The target was a DUF413 domain-containing protein from Alkalimarinus.

Target sequence: MSIELFTSPCEFYDAVNFPHGFRRSGEFTMAESDILSQCGYTIKQLINKKIEPESDAHERIIQVTDGTLEPESNVEKAWSKYLSKTVRKAPVKRCNLSDVIGDIDYSSDDFAYDD

Starting nanobody, numbered sequentially along the chain: EVQLVESGGGLVQAGGSLRLSCAASGRTFSTYNMGWFRQAPGKERTFVARIGAITGYTYYADSVKGRFTISRDNAKNTVYLQMNSLKPEDTAIYYCAAKDGGYSSDEFDYWGQGTQVTVSS

Predicted complex (target, then binder):
């Protein structure tokens, strides 16, 4: 069980992307929501370099976050799923004729999302 | 696919400093893990530094730790290598590299043509 390697003093939440919490968003299972709530704060602290990695699990989650290592544990899978719905969201698309299958800049936070 | 163009190489005296730039064009730069590699004459290309696409965690070869700093500017689609306290053994062609942030097990997929750095004694 890798959850205890990511035990956090605070519950993780993301009011911007999931204003009603993870479980009620319809995007995560109960198990995934529990993992995110219990582990997400420590993972964010690691990624933001507020704490140093202390275990192989910490080193792995950093690499999973960057997409250089495939998620294997339940913590890693839940976190990777969270990333796919937030940081690695499907692009906000300005569709034009010449860019039917073109790439889109995911790094821009200025674009409004189309519904 | 992405195209990478290195610049900033040249001749510098030992103990000096040099800053390499790698301009990226093409697909979304911010999703690529970026790295620097170097190849000395008659030797295999070796890892120098890399920076994570999302986390910004940096990793360095032991031979350059404390002297070299990798950084990136997503607004300019550019990655940098600041090289301080240069030594003659740092003489090499320096290559910029990029890897898509997908869950590929392969090493870096895209490479620049390289820029020469020569450190004189």
């Amino acid at each position: 069980m890798s959850i205890e390697l990511f035990t956090s003093p605070c519950e993780f939440y993301d009011a911007v992307n999931f204003p009603h919490g993870f479980r009620r968003s319809g995007e995560f299972t109960m198990a995934e929501s529990d993992i995110l709530s219990q582990c997400g704060y420590t993972i964010k602290q690691l990624i933001n370099k507020k704490i140093e990695p202390e275990s192989d699990a910490h080193e792995r989650i950093i690499q999973v976050t960057d997409g250089t290592l495939e998620p294997e544990s339940n913590v890693e899978k839940a976190w990777s799923k969270y990333l796919s719905k937030t940081v690695r969201k499907a692009p906000v698309k300005r569709c034009n004729l010449s860019d039917v299958i073109g790439d889109i800049d995911y790094s821009s936070d200025d674009f409004a999302y189309d519904d | 696919e992405v195209q990478l163009v290195e610049s900033g190489g040249g001749l510098v005296q030992a103990g000096g400093s040099l800053r390499l730039s790698c301009a990226a064009s093409g697909r979304t730069f911010s999703t690529y893990n970026m790295g620097w590699f170097r190849q000395a004459p008659g030797k295999e290309r070796t890892f120098v530094a890399r920076i994570g696409a999302i986390t910004g965690y940096t990793y360095y070869a032991d031979s350059v730790k404390g002297r070299f700093t990798i950084s990136r500017d997503n607004a300019k689609n550019t990655v940098y290598l600041q090289m301080n306290s240069l030594k003659p053994e740092d003489t090499a062609i320096y290559y910029c590299a990029a890897k898509d942030g997908g869950y590929s097990s392969d090493e870096f997929d895209y490479w620049g043509q390289g820029t020469q750095v020569t450190v004189s004694s």

All structures and binding outcomes described here were computed predictions, and none was measured.

The first candidate mutated the nanobody's Tyr57 to Leu, which was predicted to make recognition of the target deteriorate sharply. In CDR2, the tyrosine had donated a hydrogen bond to the backbone of target Leu46 and rested against Leu46, Ile47, Lys49 and Ile62. The variant could not be placed reliably on the target. Leucine is hydrophobic but lacks the reach and hydroxyl of tyrosine, and both probably mattered here.

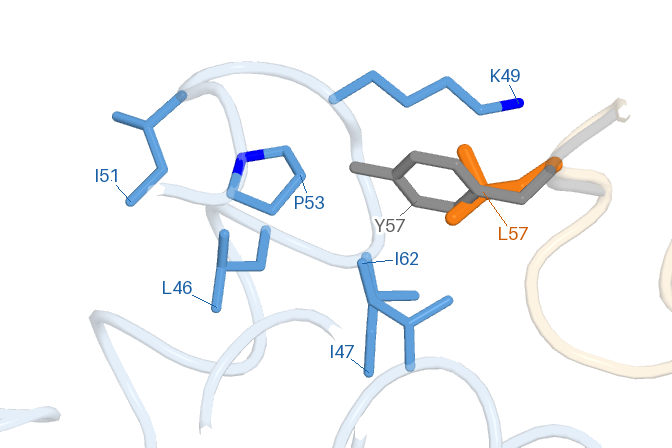
Tyr57 to Leu near target Leu46, Ile47, Lys49 and Ile62, with the old side chain gray, the new one orange and target residues blue. Here and below, any dashes link polar atoms that lie close in one sampled model; some don't hold up in repeat predictions, and the text doesn't count them.

Judged against the parent sequence, still the starting design, Tyr103 to Asp greatly diminished predicted binding. This CDR3 ring had lain along the target loop formed by Gly67, Leu69, Glu70 and Pro71. No dependable complex emerged with aspartate, which offered little packing surface and may have been repelled by Glu70.

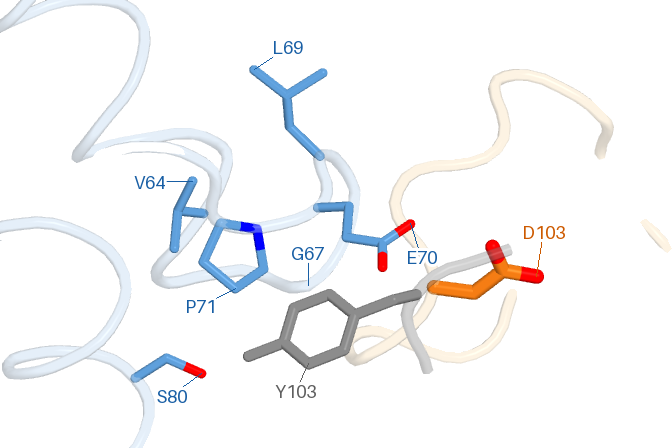
Tyr103 to Asp beside target Gly67, Leu69, Glu70 and Pro71.

The Gly102 to Leu candidate was a better predicted binder and became the parent sequence. Glycine had only grazed target Gly67, whereas leucine extended from CDR3 to Arg88 and Ala90, plausibly burying more nonpolar surface. The nanobody also shifted: its Tyr103 left target Leu69, Glu70 and Pro71, its Ser104 met Glu70, and its Ser105 formed a main-chain hydrogen bond with Gly67.

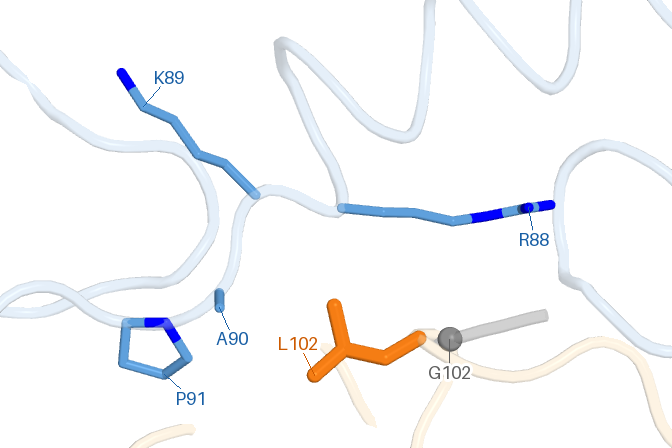
Gly102 to Leu with target Arg88, Lys89, Ala90 and Pro91.

When Asn33 was mutated to Thr in CDR1, modelled recognition deteriorated, and the parent sequence was retained. Threonine preserved the hydrogen bond to the backbone of target Asp66 and added packing against Thr68, so the contacts did not explain the decline.

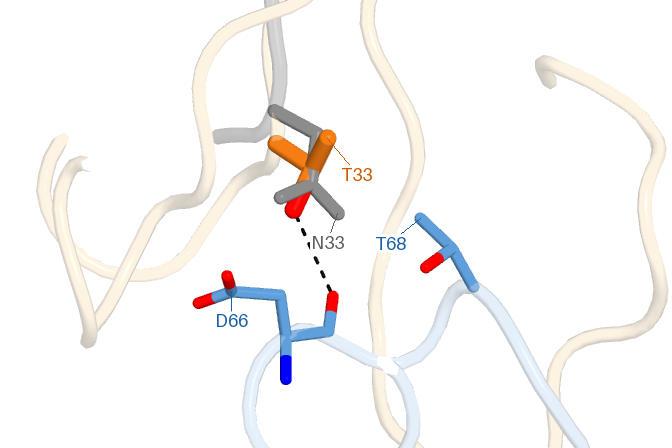
Asn33 to Thr next to target Asp66 and Thr68.

Relative to the parent sequence, the combination of Arg27 to Leu, Ile54 to Lys and Gly101 to Ser diminished computed binding. Neither residue at position 27 engaged the target consistently. Lys54 kept isoleucine's contact with target Thr65 and its backbone bond to Asp66, but lost Val87. Ser101 only brushed Asp66 and Gly67, without glycine's backbone bond to Arg88. The pose moved, and the nanobody's Leu102 also left Arg88. Weaker engagement of this target loop may have been responsible, although no mutation could be singled out.

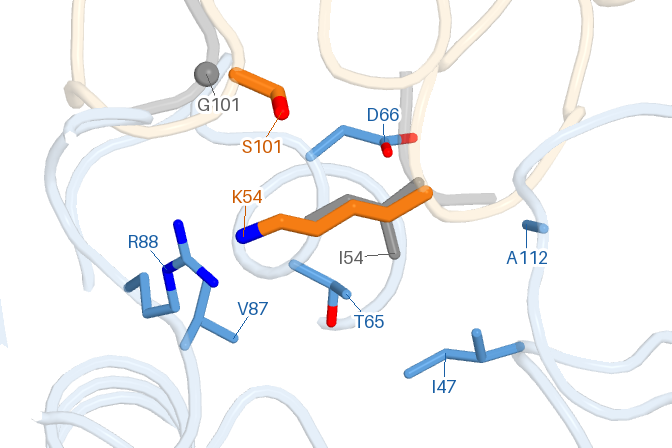
Ile54 to Lys and Gly101 to Ser among target Thr65, Asp66, Val87 and Arg88.

A candidate carrying Gly52 to Asp, Gly56 to Phe and Leu102 to Ile was a far worse predicted binder than the parent sequence. Its binding mode was unresolved. Gly52 had sat at the edge of target Asp66, Gly56 had bonded through its backbone to Lys49, and Leu102 had covered Arg88 and Ala90. Charge repulsion, crowding in CDR2 or altered branching in CDR3 could each have contributed.

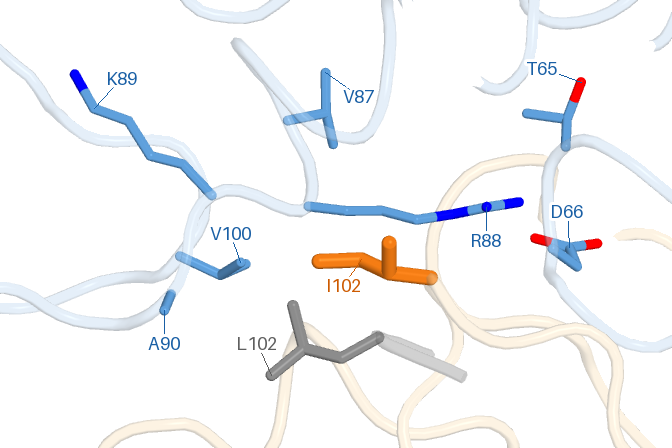
Leu102 to Ile near target Val87, Arg88, Lys89 and Ala90.

With Arg27 mutated to Ser, Gly101 to Ala and Ser104 to Tyr, recognition was expected to improve, and all three mutations were carried forward. Position 27 still had no stable contact, and Ala101 exchanged the backbone bond to target Arg88 for light contact with Asp66, Gly67 and Arg88. Whereas Ser104 had packed only against Glu70, Tyr104 spread over Gly67, Leu69, Glu70, Pro71 and Arg88 and hydrogen-bonded to Ser80 and Arg88. The nanobody's Tyr57 also regained packing with target Leu46. The new ring was a plausible source of the gain, but the mutations were not tested separately.

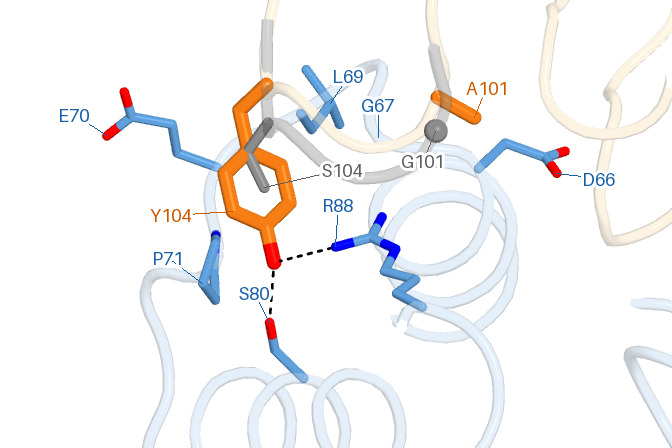
Ser104 to Tyr and Gly101 to Ala with target Gly67, Leu69, Glu70, Pro71, Ser80 and Arg88.

Compared with this new parent sequence, Tyr104 to Pro conferred weaker predicted binding. Proline retained only target Gly67, giving up the remaining packing and both hydrogen bonds. Elsewhere, the nanobody's Arg50 gained a bond to target Gln63, while its Tyr57 stopped packing against Leu46. The result suggested that a large side chain with a polar tip suited position 104, though proline also constrains the backbone.

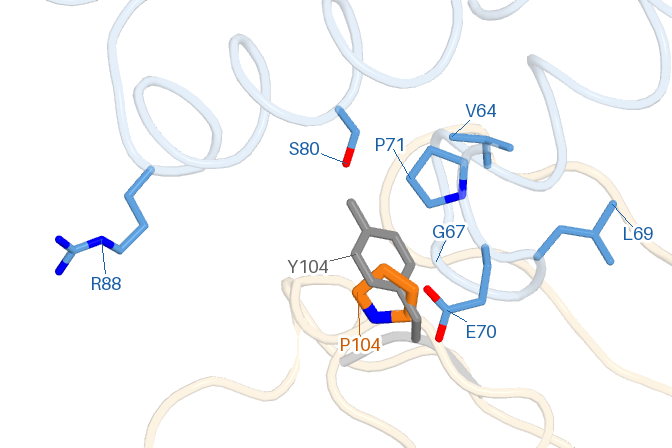
Tyr104 to Pro beside target Gly67, Leu69, Glu70, Ser80 and Arg88.

The Ile54 to Gly variant was modelled as a much poorer binder than the parent sequence and had no credible docked arrangement. Isoleucine had bridged target Thr65 and Val87 while its backbone bonded to Asp66. Glycine could in principle make the same bond, so the loss probably reflected missing nonpolar bulk or a more flexible CDR2.

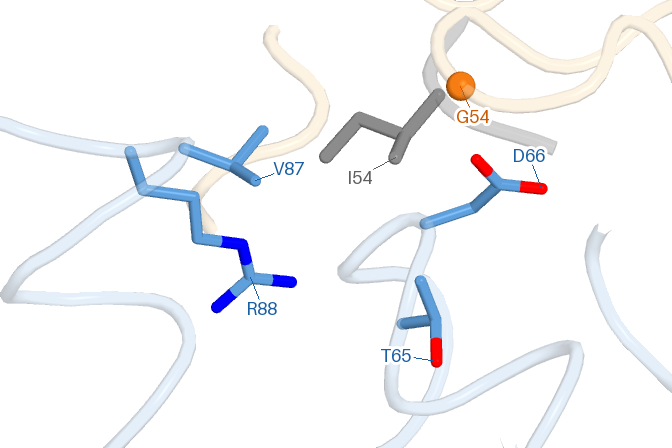
Ile54 to Gly near target Thr65, Asp66, Val87 and Arg88.

Mutating Tyr57 to Arg, Tyr59 to Asp and Ser105 to Arg together made predicted recognition deteriorate severely, leaving no trustworthy pose. Tyr57 had occupied the target patch around Leu46 and Ile62, Tyr59 had skimmed Glu59, Ile62 and Gln63, and Ser105 had paired with the backbone of Gly67. Aspartate near target Glu59 may have been unfavorable, but the effects of the three new charges could not be separated.

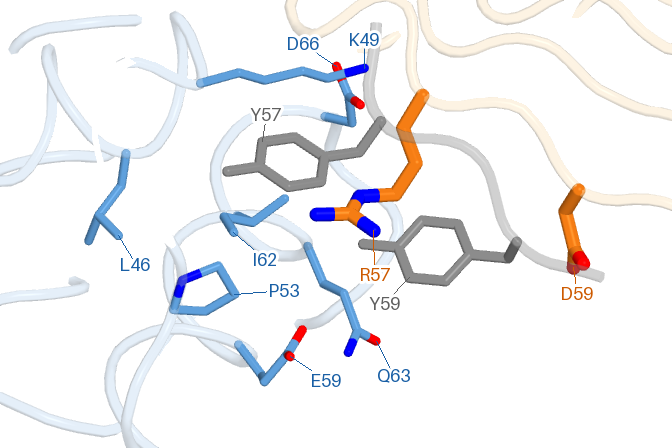
Tyr57 to Arg and Tyr59 to Asp with target Leu46, Lys49, Glu59, Ile62 and Gln63.

Set against the parent sequence, Thr55 to Ser greatly reduced computed binding. Serine kept both the backbone and side-chain hydrogen bonds to target Asp66, but packed only against Ile47, whereas threonine had also reached Ile62, Thr65 and Asp66. As the pose shifted, the nanobody's Ile54 lost target Val87, its Lys99 lost a bond to the Gly67 backbone, and its Tyr104 moved from Gly67 to Thr68. A single methyl group thus appeared to seat CDR2 between the target's helices.

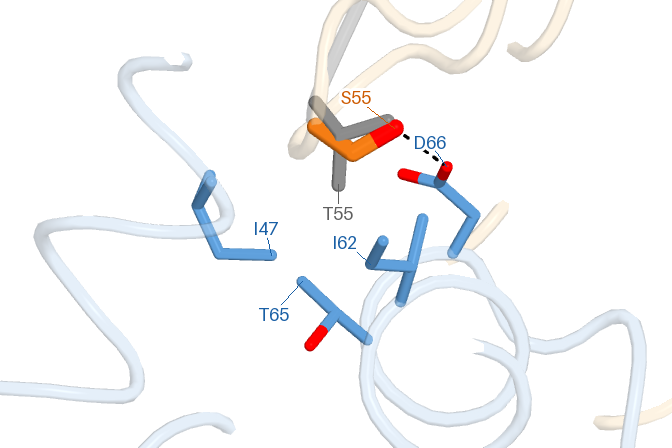
Thr55 to Ser among target Ile47, Ile62, Thr65 and Asp66.

The Ser105 to Asp candidate was also a far worse predicted binder than the parent sequence. Its main-chain bond to target Gly67 survived, and only the packing of the nanobody's Tyr57 against Leu46 disappeared. These contacts hardly accounted for so large a decline, although added negative charge near an acidic target surface was a possible cause.

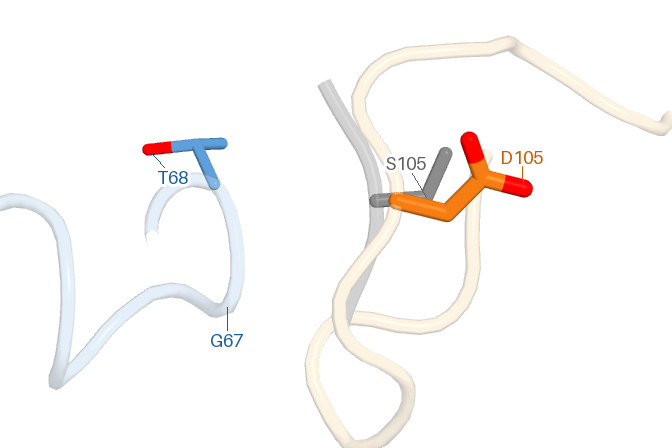
Ser105 to Asp next to target Gly67 and Thr68.

Once Thr55 was mutated to Tyr, Lys99 to His and Ala101 to Leu, modelled recognition fell steeply and the pose became uncertain. Thr55 had fitted closely among target Ile47, Ile62, Thr65 and Asp66, Lys99 had bonded to the Gly67 backbone, and Ala101 had lain just beside Asp66, Gly67 and Arg88. Tyrosine and leucine may have been too bulky, and histidine too short, but their contributions remained unresolved.

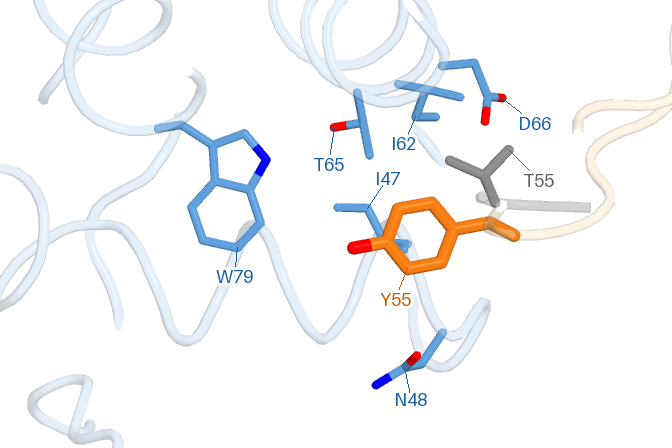
Thr55 to Tyr near target Ile47, Ile62, Thr65 and Asp66.

Judged against the parent sequence, Asn33 to Asp conferred much weaker predicted binding, with no well-defined complex. Asparagine had hydrogen-bonded to the backbone of target Asp66, as threonine also could. Aspartate's side chain normally cannot donate such a bond, and its charge probably opposed that of Asp66.

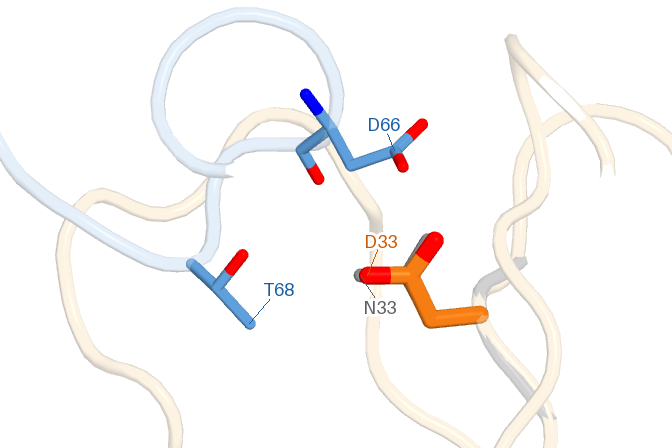
Asn33 to Asp beside target Asp66 and Thr68.

The Gly56 to Asp variant was expected to bind less well than the parent sequence. The backbone bond to target Lys49 persisted, but no salt bridge formed, and the nanobody's neighboring Tyr57 lost its packing against Leu46. This CDR2 turn may have favored the conformational freedom of glycine.

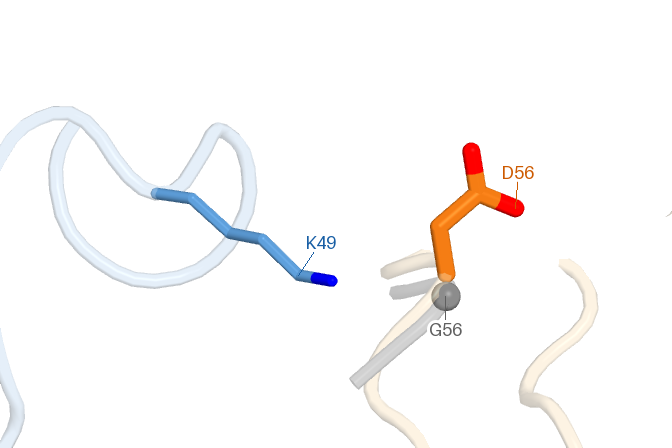
Gly56 to Asp with target Lys49.

On mutation of Gly52 to Lys, predicted recognition deteriorated greatly, and no convincing pose was obtained. Glycine had made only marginal contact with target Asp66. Since the earlier candidate with aspartate here had also fared badly, albeit alongside other mutations, lack of room seemed a likelier explanation than charge.

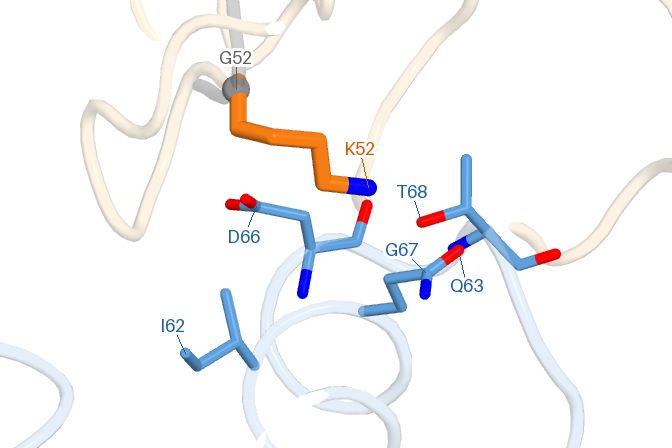
Gly52 to Lys near target Ile62, Gln63, Asp66 and Gly67.

Relative to the parent sequence, Tyr57 to Arg alone diminished computed binding. Arginine kept the bond to the backbone of target Leu46, added another to that of Ile51 and formed a salt bridge with Glu52. It still lay against Lys49 and Ile62, but no longer against Leu46 or Ile47. Its length and hydrogen bonding may explain why it cost less than leucine had, yet the polar gains apparently did not replace the aromatic packing.

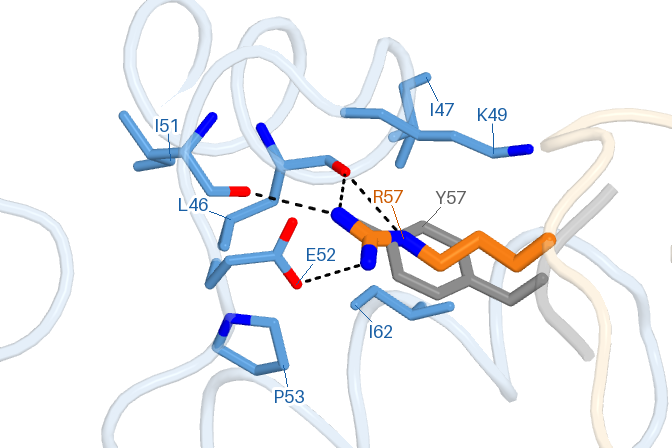
Tyr57 to Arg with target Leu46, Ile47, Lys49, Ile51, Glu52 and Ile62.

The Asn33 to Thr candidate, now made in the background containing Ser27, Ala101 and Tyr104, was a better predicted binder than the parent sequence and was adopted. Threonine again maintained the bond to the backbone of target Asp66. In a shifted pose, the nanobody's Arg50 bonded to target Gln63 and packed against Thr68, and its Tyr59 settled onto Gln63. Packing was lost between Ile54 and target Val87, Tyr57 and target Leu46, and Leu102 and target Arg88. Because this mutation had been unfavorable earlier, its benefit probably depended on the surrounding loops.

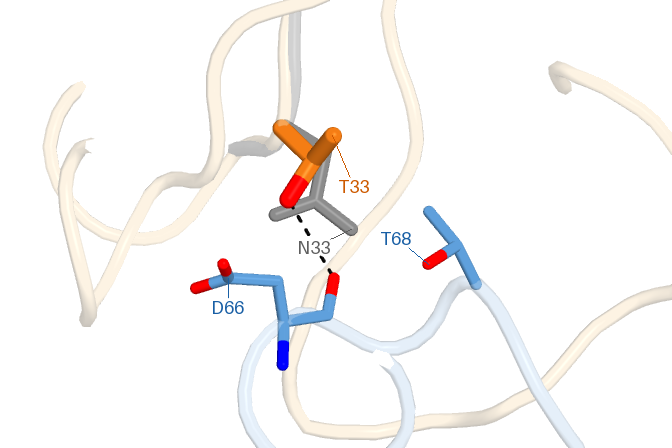
Asn33 to Thr alongside target Asp66 and Thr68.

This was the best design overall, with a confidently modelled interface and far better predicted binding than the starting nanobody. It carried Arg27 to Ser, Asn33 to Thr, Gly101 to Ala, Gly102 to Leu and Ser104 to Tyr.

Final sequence: EVQLVESGGGLVQAGGSLRLSCAASGSTFSTYTMGWFRQAPGKERTFVARIGAITGYTYYADSVKGRFTISRDNAKNTVYLQMNSLKPEDTAIYYCAAKDALYYSDEFDYWGQGTQVTVSS

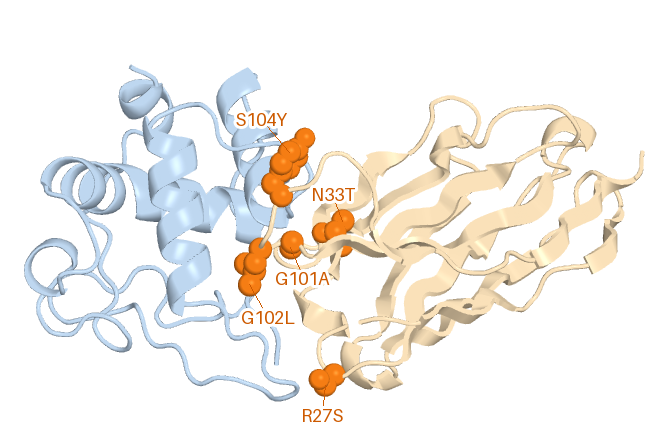
The whole final complex, with the target pale blue, the nanobody pale orange and side chains that differ from the start as orange spheres.

Taken together, the predictions favored a binder that surrounded target Asp66 and Gly67 with hydrogen bonds and placed closely fitting side chains on either side. In CDR2, the backbones of Ala53, Ile54 and Thr55 bonded to Asp66. The preferred residues were nonpolar isoleucine at 54, threonine with both its hydroxyl and methyl at 55, aromatic tyrosine at 57, and glycine at 52 and 56. Position 33 called for a neutral hydrogen-bond donor, with the choice between asparagine and threonine depending on context.

In CDR3, the predictions favored leucine at 102, which finally lay against target Leu83, Val87 and Lys89, and tyrosine at 104, over target Thr68, Leu69 and Glu70. The nanobody's Lys99 and Ala101 bonded to the backbone of target Gly67, and its Asp100 formed a salt bridge with Lys89. The predictions disfavored introducing aspartate at 33, 56, 103 or 105, placing a long side chain at 52, and trading away packing at 54, 55, 57 or 104, even where hydrogen bonds were kept or added.